The target is an abasic site processing protein from Tissierellia, or possibly one domain of it.

Target sequence: MCGRYYMDIDDKEIKKIADEAENIIYPEYKNGEIFPSNVAPILIHDREDTRPILAKWGFPKWDGKGIIINARMESVHERQMFKNLASTNRCIVPASYYFEWKNEKTFKTKYMIKNPDSILYMAGLYSVVRHKDRQLSLFDDNDTDIYYTIITKNAHPSLNYIHSRMPLIFDKQYVDDYLSGKNIKELLETVKDNYVSAAVK

Starting minibinder sequence: MSDREEQERRFRAFLRRAAESARAAGYDDDFEPSLTEEALYYLRRGDFAPGSTAPIVVNIMNDELTFDRDGNLLSIKPLD

Here is the predicted structure of the unmutated complex.
Amino acid sequence: MCGRYYMDIDDKEIKKIADEAENIIYPEYKNGEIFPSNVAPILIHDREDTRPILAKWGFPKWDGKGIIINARMESVHERQMFKNLASTNRCIVPASYYFEWKNEKTFKTKYMIKNPDSILYMAGLYSVVRHKDRQLSLFDDNDTDIYYTIITKNAHPSLNYIHSRMPLIFDKQYVDDYLSGKNIKELLETVKDNYVSAAVK
Amino acid sequence: MSDREEQERRFRAFLRRAAESARAAGYDDDFEPSLTEEALYYLRRGDFAPGSTAPIVVNIMNDELTFDRDGNLLSIKPLD
């Protein structure tokens, strides 16, 4: 599962996406390490244009007990929460690299995973929620929130030693195909194992 | 003390105890930003008011950790 990633604004492509992101709902975004619940840029397809917006990572659970930060690709078209979003509300989560933790006997080892040739375009889903009852006005006065979750799949063989799951990641040339609704199983045939990993301190 | 100040006081007390509980369970220092950022989600929706009893559920390093409102760790569930 992907539970943390990095946005390095020293990378020109990351900076361009971040600078162009619409900030009507959220005036600020986080750079560097991105954690669940943080506001960060995502790419969406609006009519025929791909454009960045700011959104919060994680769908609130209906029972109020946590947030949903990942959606499994294998069931995304079948799960009630995701099936409509998978058709109409696709996003791309841009990242410089993501982090994963390998379980050891009594501790976890943190790994950084990246594509040495490009940024990561992680597949995601987003939802726009208008709040009818604003009981949280003491600390949160947004009338509308935009949430996103990251789609996961089985890890490539080169990464499986760290963790059995990874983000679904597309090469840049397939980003528009994904955002426009092309069948994900067909797009998976384009996905390559071209990642490097390193333990980080 | 105002309602906001009371909730912020409870939030800070929760974070101190929750960090202690997670360290006792074997999590290294890298967990604290994850705990802080996800707990802010609860603070912002008013969940640290007096009388609030629902557990606080956070995602830390591929685990789902559940804390009570005092910051005691109730359970760890591996994700995946």

All structures and effects are computed rather than measured, with each outcome drawn from a comparison of predicted interfaces.

The first design changes the binder's arginine 16 to alanine and asparagine 62 to glycine. Computed binding goes down sharply. Arg16, in the first helix, has no stable contact to lose. Asn62, in a loop, hydrogen-bonds to the target's Glu100 and Trp101 backbone and rests against His163, whereas glycine only grazes Met1. Losing the amide is the likelier cause, although contacts also shift elsewhere and the substitutions are not tested separately.

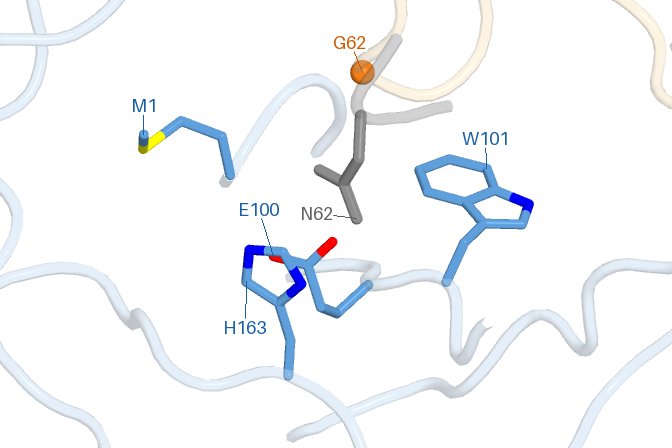
Asparagine 62 to glycine, with the old side chain in gray, the new residue in orange and the target's Met1, Glu100, Trp101 and His163 in blue. These views use one predicted model apiece and draw its polar contacts as dashes; only those that persist from model to model count as bonds in the text.

Again from the starting binder, the next design changes serine 34 to aspartate and glutamate 38 to glutamine, both in the second helix. Predicted binding is improved. Serine's hydrogen bond to the target's Arg4 becomes a salt bridge, and packing on Phe35 is preserved. Gln38 lies against the target's Pro36 as glutamate did, but without a charge. Either change could contribute, and both are carried forward in the best design so far.

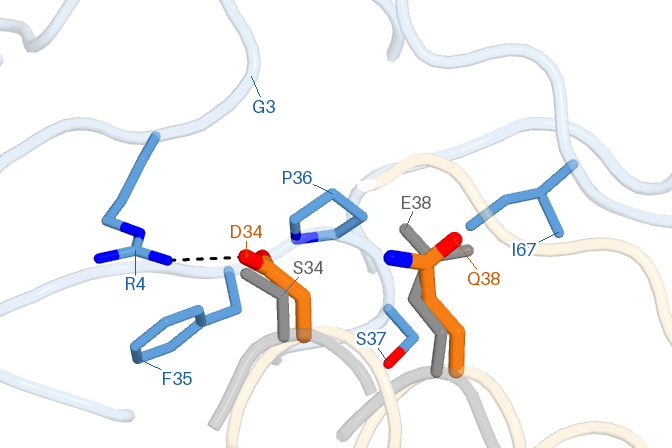
Serine 34 to aspartate and glutamate 38 to glutamine, with target residues including Arg4, Phe35 and Pro36.

Changing glutamine 7 to lysine and tyrosine 41 to arginine is strongly disfavored by the calculation. Before substitution, Gln7 in the first helix touches the target's Phe139, and Tyr41 in the second lies against Pro60 and Ile67. Positive charges plausibly suit these nonpolar partners poorly, but the variant cannot be placed reliably, so its contacts are unknown.

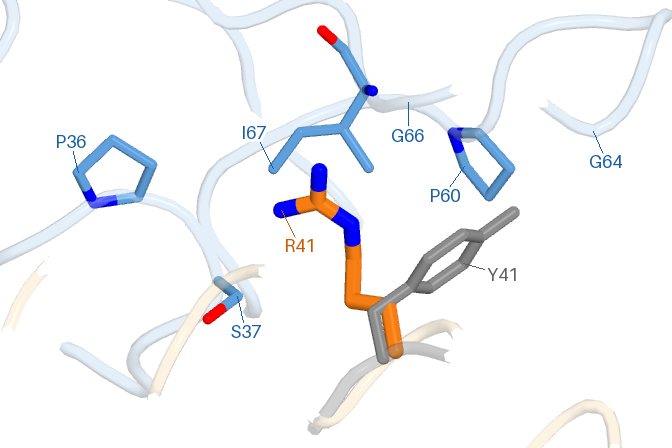
Tyrosine 41 to arginine, overlaid on the earlier design's pose near the target's Pro60 and Ile67.

With proline 33 to phenylalanine and aspartate 80 to glutamate, computed binding falls far below that of the best design so far. Phe33 still meets the target's Phe35, but the binder's nearby Asp30 loses its backbone hydrogen bond to the target's Arg4. At the binder's C-terminus, Asp80 forms a salt bridge with the target's Arg72 and a backbone hydrogen bond to His163, while Glu80 merely packs against His163. Keeping the charge does not keep the interaction, perhaps because the side chain is longer.

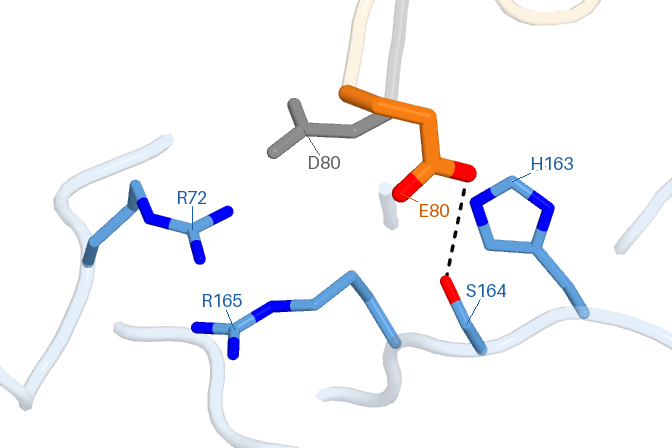
Aspartate 80 to glutamate, beside the target's Arg72, His163 and Arg165.

Another design pairs tyrosine 41 to arginine with proline 55 to alanine. The pair is expected to reduce affinity greatly. It removes both the aromatic ring facing the target's Pro60 and Ile67 and a loop proline resting on Lys65, and again no dependable pose emerges. Arg41 is common to both such results, which casts suspicion on it without isolating its effect.

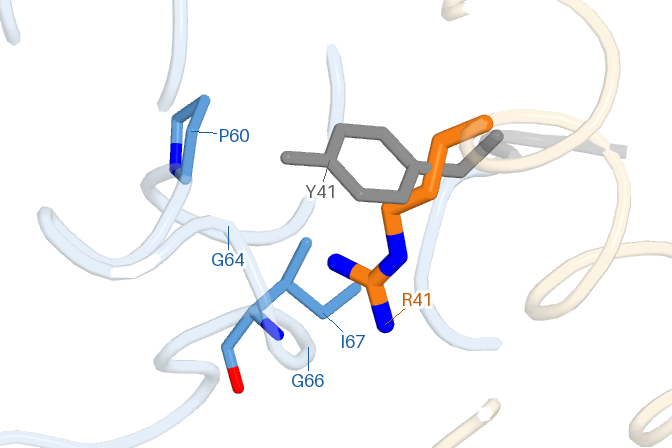
Tyrosine 41 to arginine, superimposed on the earlier pose, with the target's Pro60, Gly64, Gly66 and Ile67.

When aspartate 30 is changed to asparagine and leucine 43 to isoleucine, predicted binding is greatly reduced. Both lie in the second helix. Asn30 keeps the backbone hydrogen bond to the target's Arg4 but gives up the salt bridges to Arg4 and Lys110, while Ile43 still contacts Phe139. The lost charge pairing seems to outweigh any relief from repulsion by the target's Glu33, though isoleucine, which suits helices less well than leucine, may share the cost.

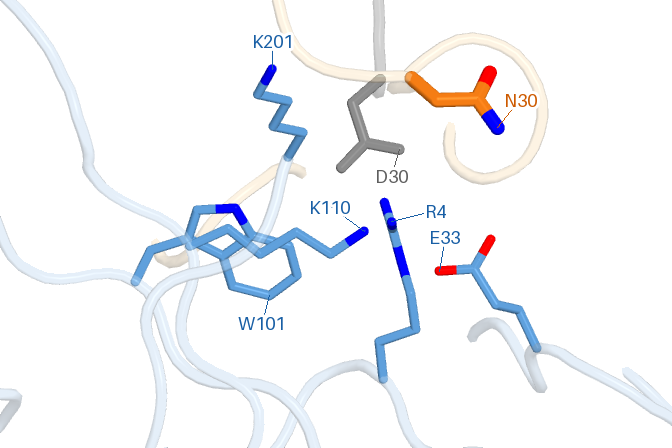
Aspartate 30 to asparagine, with target residues including Arg4, Glu33 and Lys110.

The combination of arginine 45 to glutamate and aspartate 80 to glutamate is disfavored by the calculation. Arg45, late in the second helix, hydrogen-bonds to the backbone of the target's Gly64. Glutamate loses this bond and sits near the like-charged Asp140 of the target. Glu80 again fails to reproduce the salt bridge to the target's Arg72, so each substitution offers a plausible explanation.

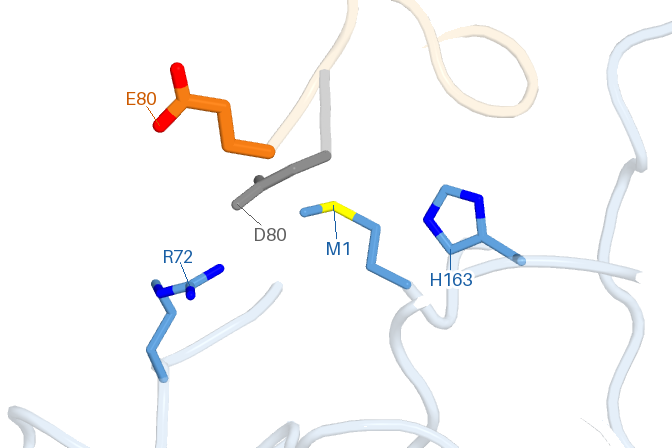
Aspartate 80 to glutamate, near the target's Met1, Arg72 and His163.

For glutamate 32 to tyrosine together with arginine 69 to lysine, computed binding goes up. Neither position, one in the second helix and the other in a loop, contacts the target consistently before or after. The binder's Val57 gains packing on the target's Gly66, while its Tyr41 loses touch with Pro60, and these shifts do not clearly explain the gain. Both substitutions join the best design so far.

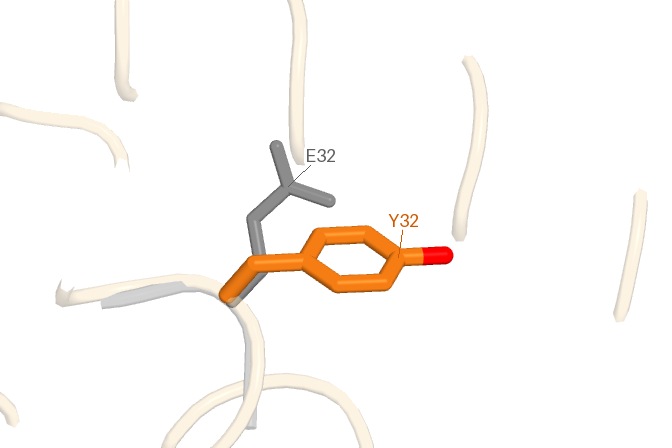
Glutamate 32 to tyrosine, with no target residue close enough to be drawn.

The next design changes phenylalanine 31 to alanine and leucine 79 to glutamate, which is expected to enhance affinity. Position 31, in the second helix, stays out of steady contact. Near the binder's C-terminus, Leu79 only packs against the target's Met1, whereas Glu79 keeps that packing and adds hydrogen bonds to the Met1 backbone and His163. This site appears to reward a polar partner, although an indirect effect of Ala31 cannot be excluded. Both substitutions are retained.

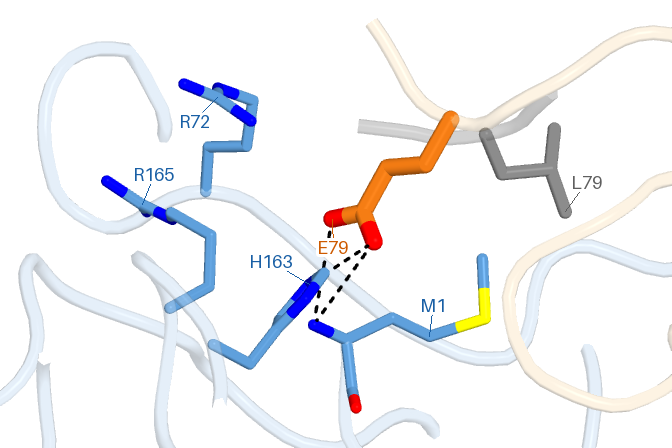
Leucine 79 to glutamate, among the target's Met1, Arg72, His163 and Arg165.

Changing glutamate 37 to arginine and glycine 46 to arginine lowers computed binding by a wide margin. Glu37, in the second helix, packs on the target's Phe35 and hydrogen-bonds to Ser37 and Asn38. Arg37 abandons these for a salt bridge with the target's Glu28, and Arg46 loses the faint contact that the loop glycine had with Ser137. The binder's first helix also parts from the target's Phe139, suggesting a disturbance that the new ion pair cannot offset.

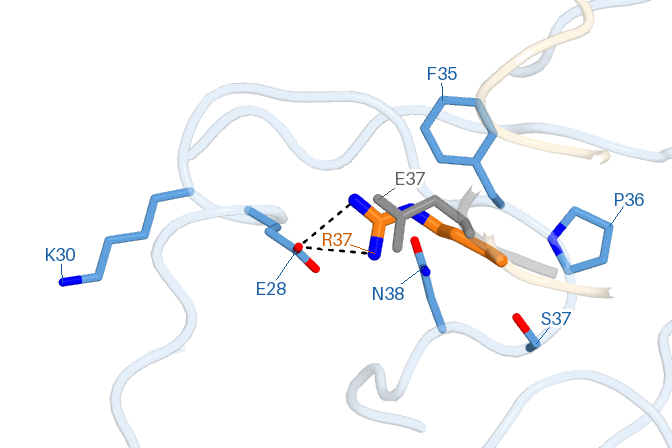
Glutamate 37 to arginine, with target residues including Glu28, Phe35, Ser37 and Asn38.

Asparagine 59 to aspartate and aspartate 63 to glutamate, one in each binder strand, leave predicted binding essentially unchanged. Asp59 lies against the target's Ile69 as asparagine did, and Glu63 preserves the salt bridge to Lys108. Unlike position 80, position 63 keeps its partner with either acid. The best design so far stays as it is.

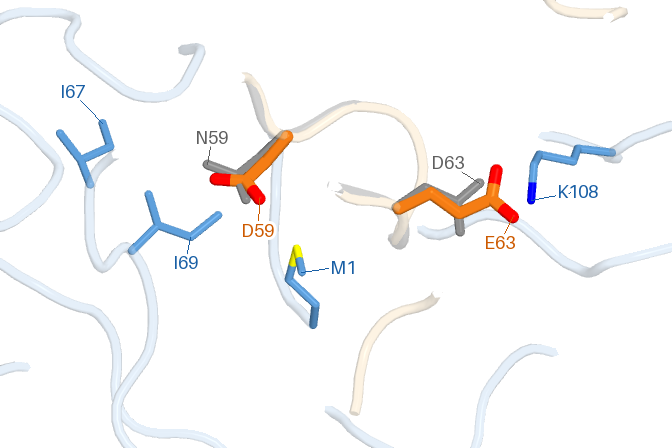
Asparagine 59 to aspartate and aspartate 63 to glutamate, with target residues including Ile69 and Lys108.

The calculation strongly disfavors arginine 45 to histidine combined with glutamate 79 to arginine. The shorter His45 loses the hydrogen bond to the target's Gly64 and only brushes His131 and Tyr147. Arg79 keeps the interactions with the target's Met1 and adds packing on Ile69, but no longer bonds to His163. A positive charge may also be unwelcome near the target's Arg72.

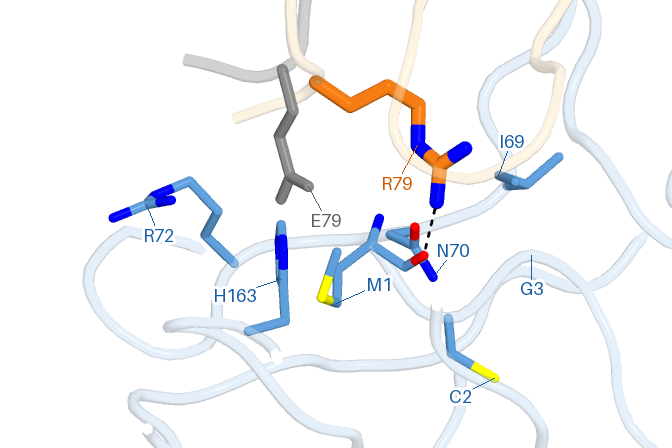
Glutamate 79 to arginine, with target residues including Met1, Ile69, Arg72 and His163.

In a design with glutamate 8 to histidine and glutamate 79 to arginine, predicted binding is much reduced. The original glutamates touch separate regions of the target, Glu8 at Phe139 and Glu79 at Met1 and His163. The variant's placement is too uncertain to show what replaces these contacts. The result is consistent with a preference for an acid at position 79, but His8 may also be responsible.

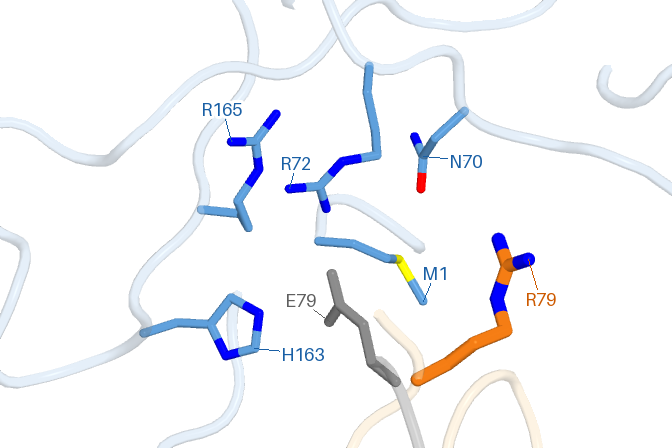
Glutamate 79 to arginine, near the target's Met1, Arg72, His163 and Arg165.

Proline 33 to alanine and leucine 43 to threonine together bring computed binding down. Ala33 still packs on the target's Phe35, although the binder's Asp30 again loses its backbone hydrogen bond. The smaller, more polar Thr43 no longer reaches the target's Phe139, and the binder's Gln7 and Glu8 lose that ring too. Leucine may therefore help to hold the ring against both helices.

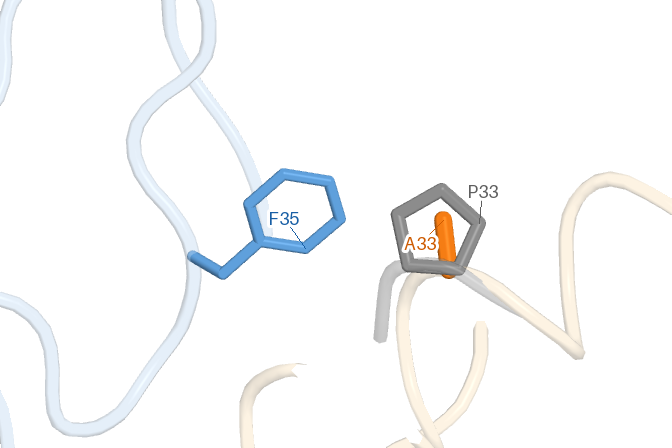
Proline 33 to alanine, beside the target's Phe35.

Changing the binder's arginine 4 to leucine and aspartate 34 to valine is expected to reduce affinity substantially. Leu4 does not keep arginine's packing on the target's Phe139, and neighboring first-helix contacts with that ring disappear as well. Val34 still touches the target's Phe35 but cannot form a salt bridge with its Arg4. Added hydrophobicity thus brings no new packing at either position.

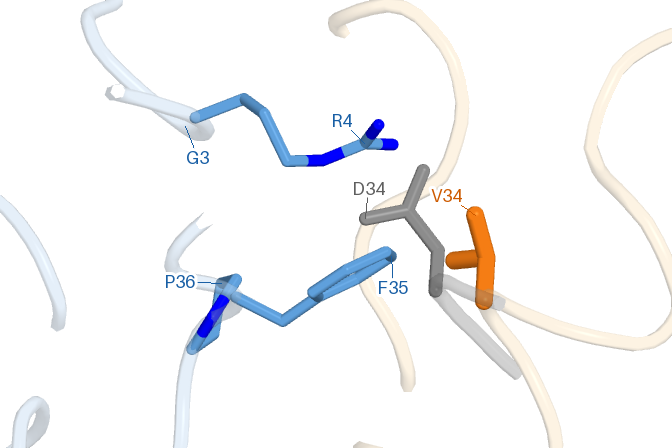
Aspartate 34 to valine, with the target's Gly3, Arg4, Phe35 and Pro36.

With proline 33 to tyrosine and aspartate 34 to lysine, computed binding drops steeply. Both new side chains pack on the target's Phe35, but Lys34 puts a positive charge where an acid paired with the target's Arg4. The binder's Asp30 also loses its backbone hydrogen bond to that arginine and its salt bridge to Lys110. Contact with Phe35 appears insufficient when the surrounding polar network is disrupted.

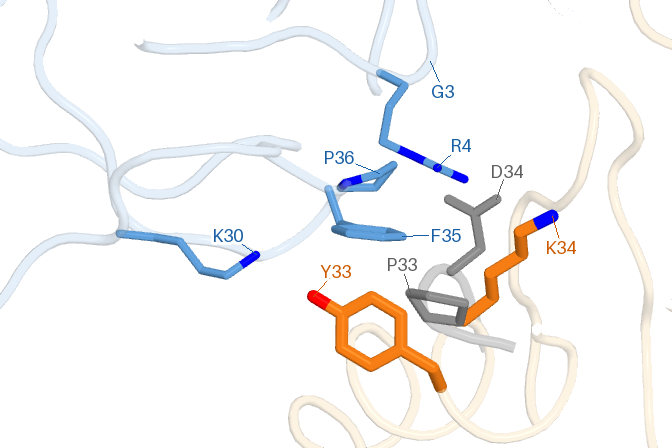
Aspartate 34 to lysine and proline 33 to tyrosine, with target residues including Arg4, Lys30 and Phe35.

The best design overall carries phenylalanine 31 to alanine, glutamate 32 to tyrosine, serine 34 to aspartate, glutamate 38 to glutamine, arginine 69 to lysine and leucine 79 to glutamate. Its interface is modelled with confidence, and its predicted binding is greatly improved over the start.

Final minibinder sequence: MSDREEQERRFRAFLRRAAESARAAGYDDDAYPDLTEQALYYLRRGDFAPGSTAPIVVNIMNDELTFDKDGNLLSIKPED

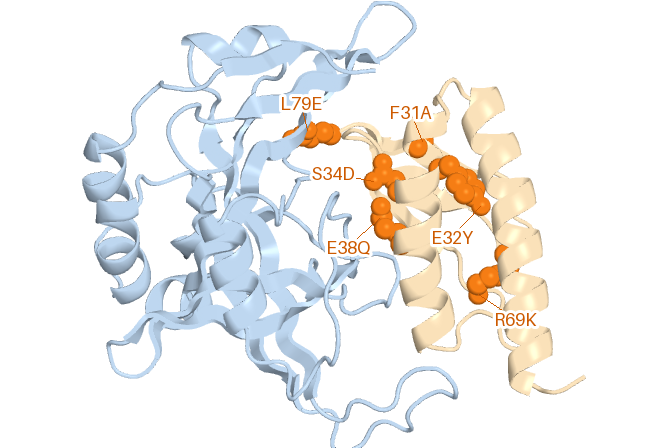
The whole final complex, with the target in pale blue, the binder in pale orange and side chains that differ from the start as orange spheres.

Against this target, the predictions favor acids at binder positions 30 and 34, facing the target's Arg4 and, from position 30, Lys110. They favor glutamate at 37 for the target's Ser37 and Asn38, glutamate at 79 for Met1 and His163, and either acid at 63 for Lys108. Hydrogen-bonding side chains are preferred at binder positions 45 and 62, with arginine reaching the target's Gly64 and asparagine meeting Glu100 and Trp101. Packing is best served by the binder's Pro33 on the target's Phe35, Tyr41 on Ile67, and Leu43 together with first-helix positions 4, 7 and 8 around Phe139.

The predictions disfavor neutralizing or reversing the acids at 30, 34, 37 and 79, stripping the side chain from 62, putting arginine at 41, and replacing Pro33 or Arg45. They also favor aspartate over glutamate at 80, although that residue makes no steady contact in the final model. Because every design changes a pair of residues, each preference for a single position remains an inference.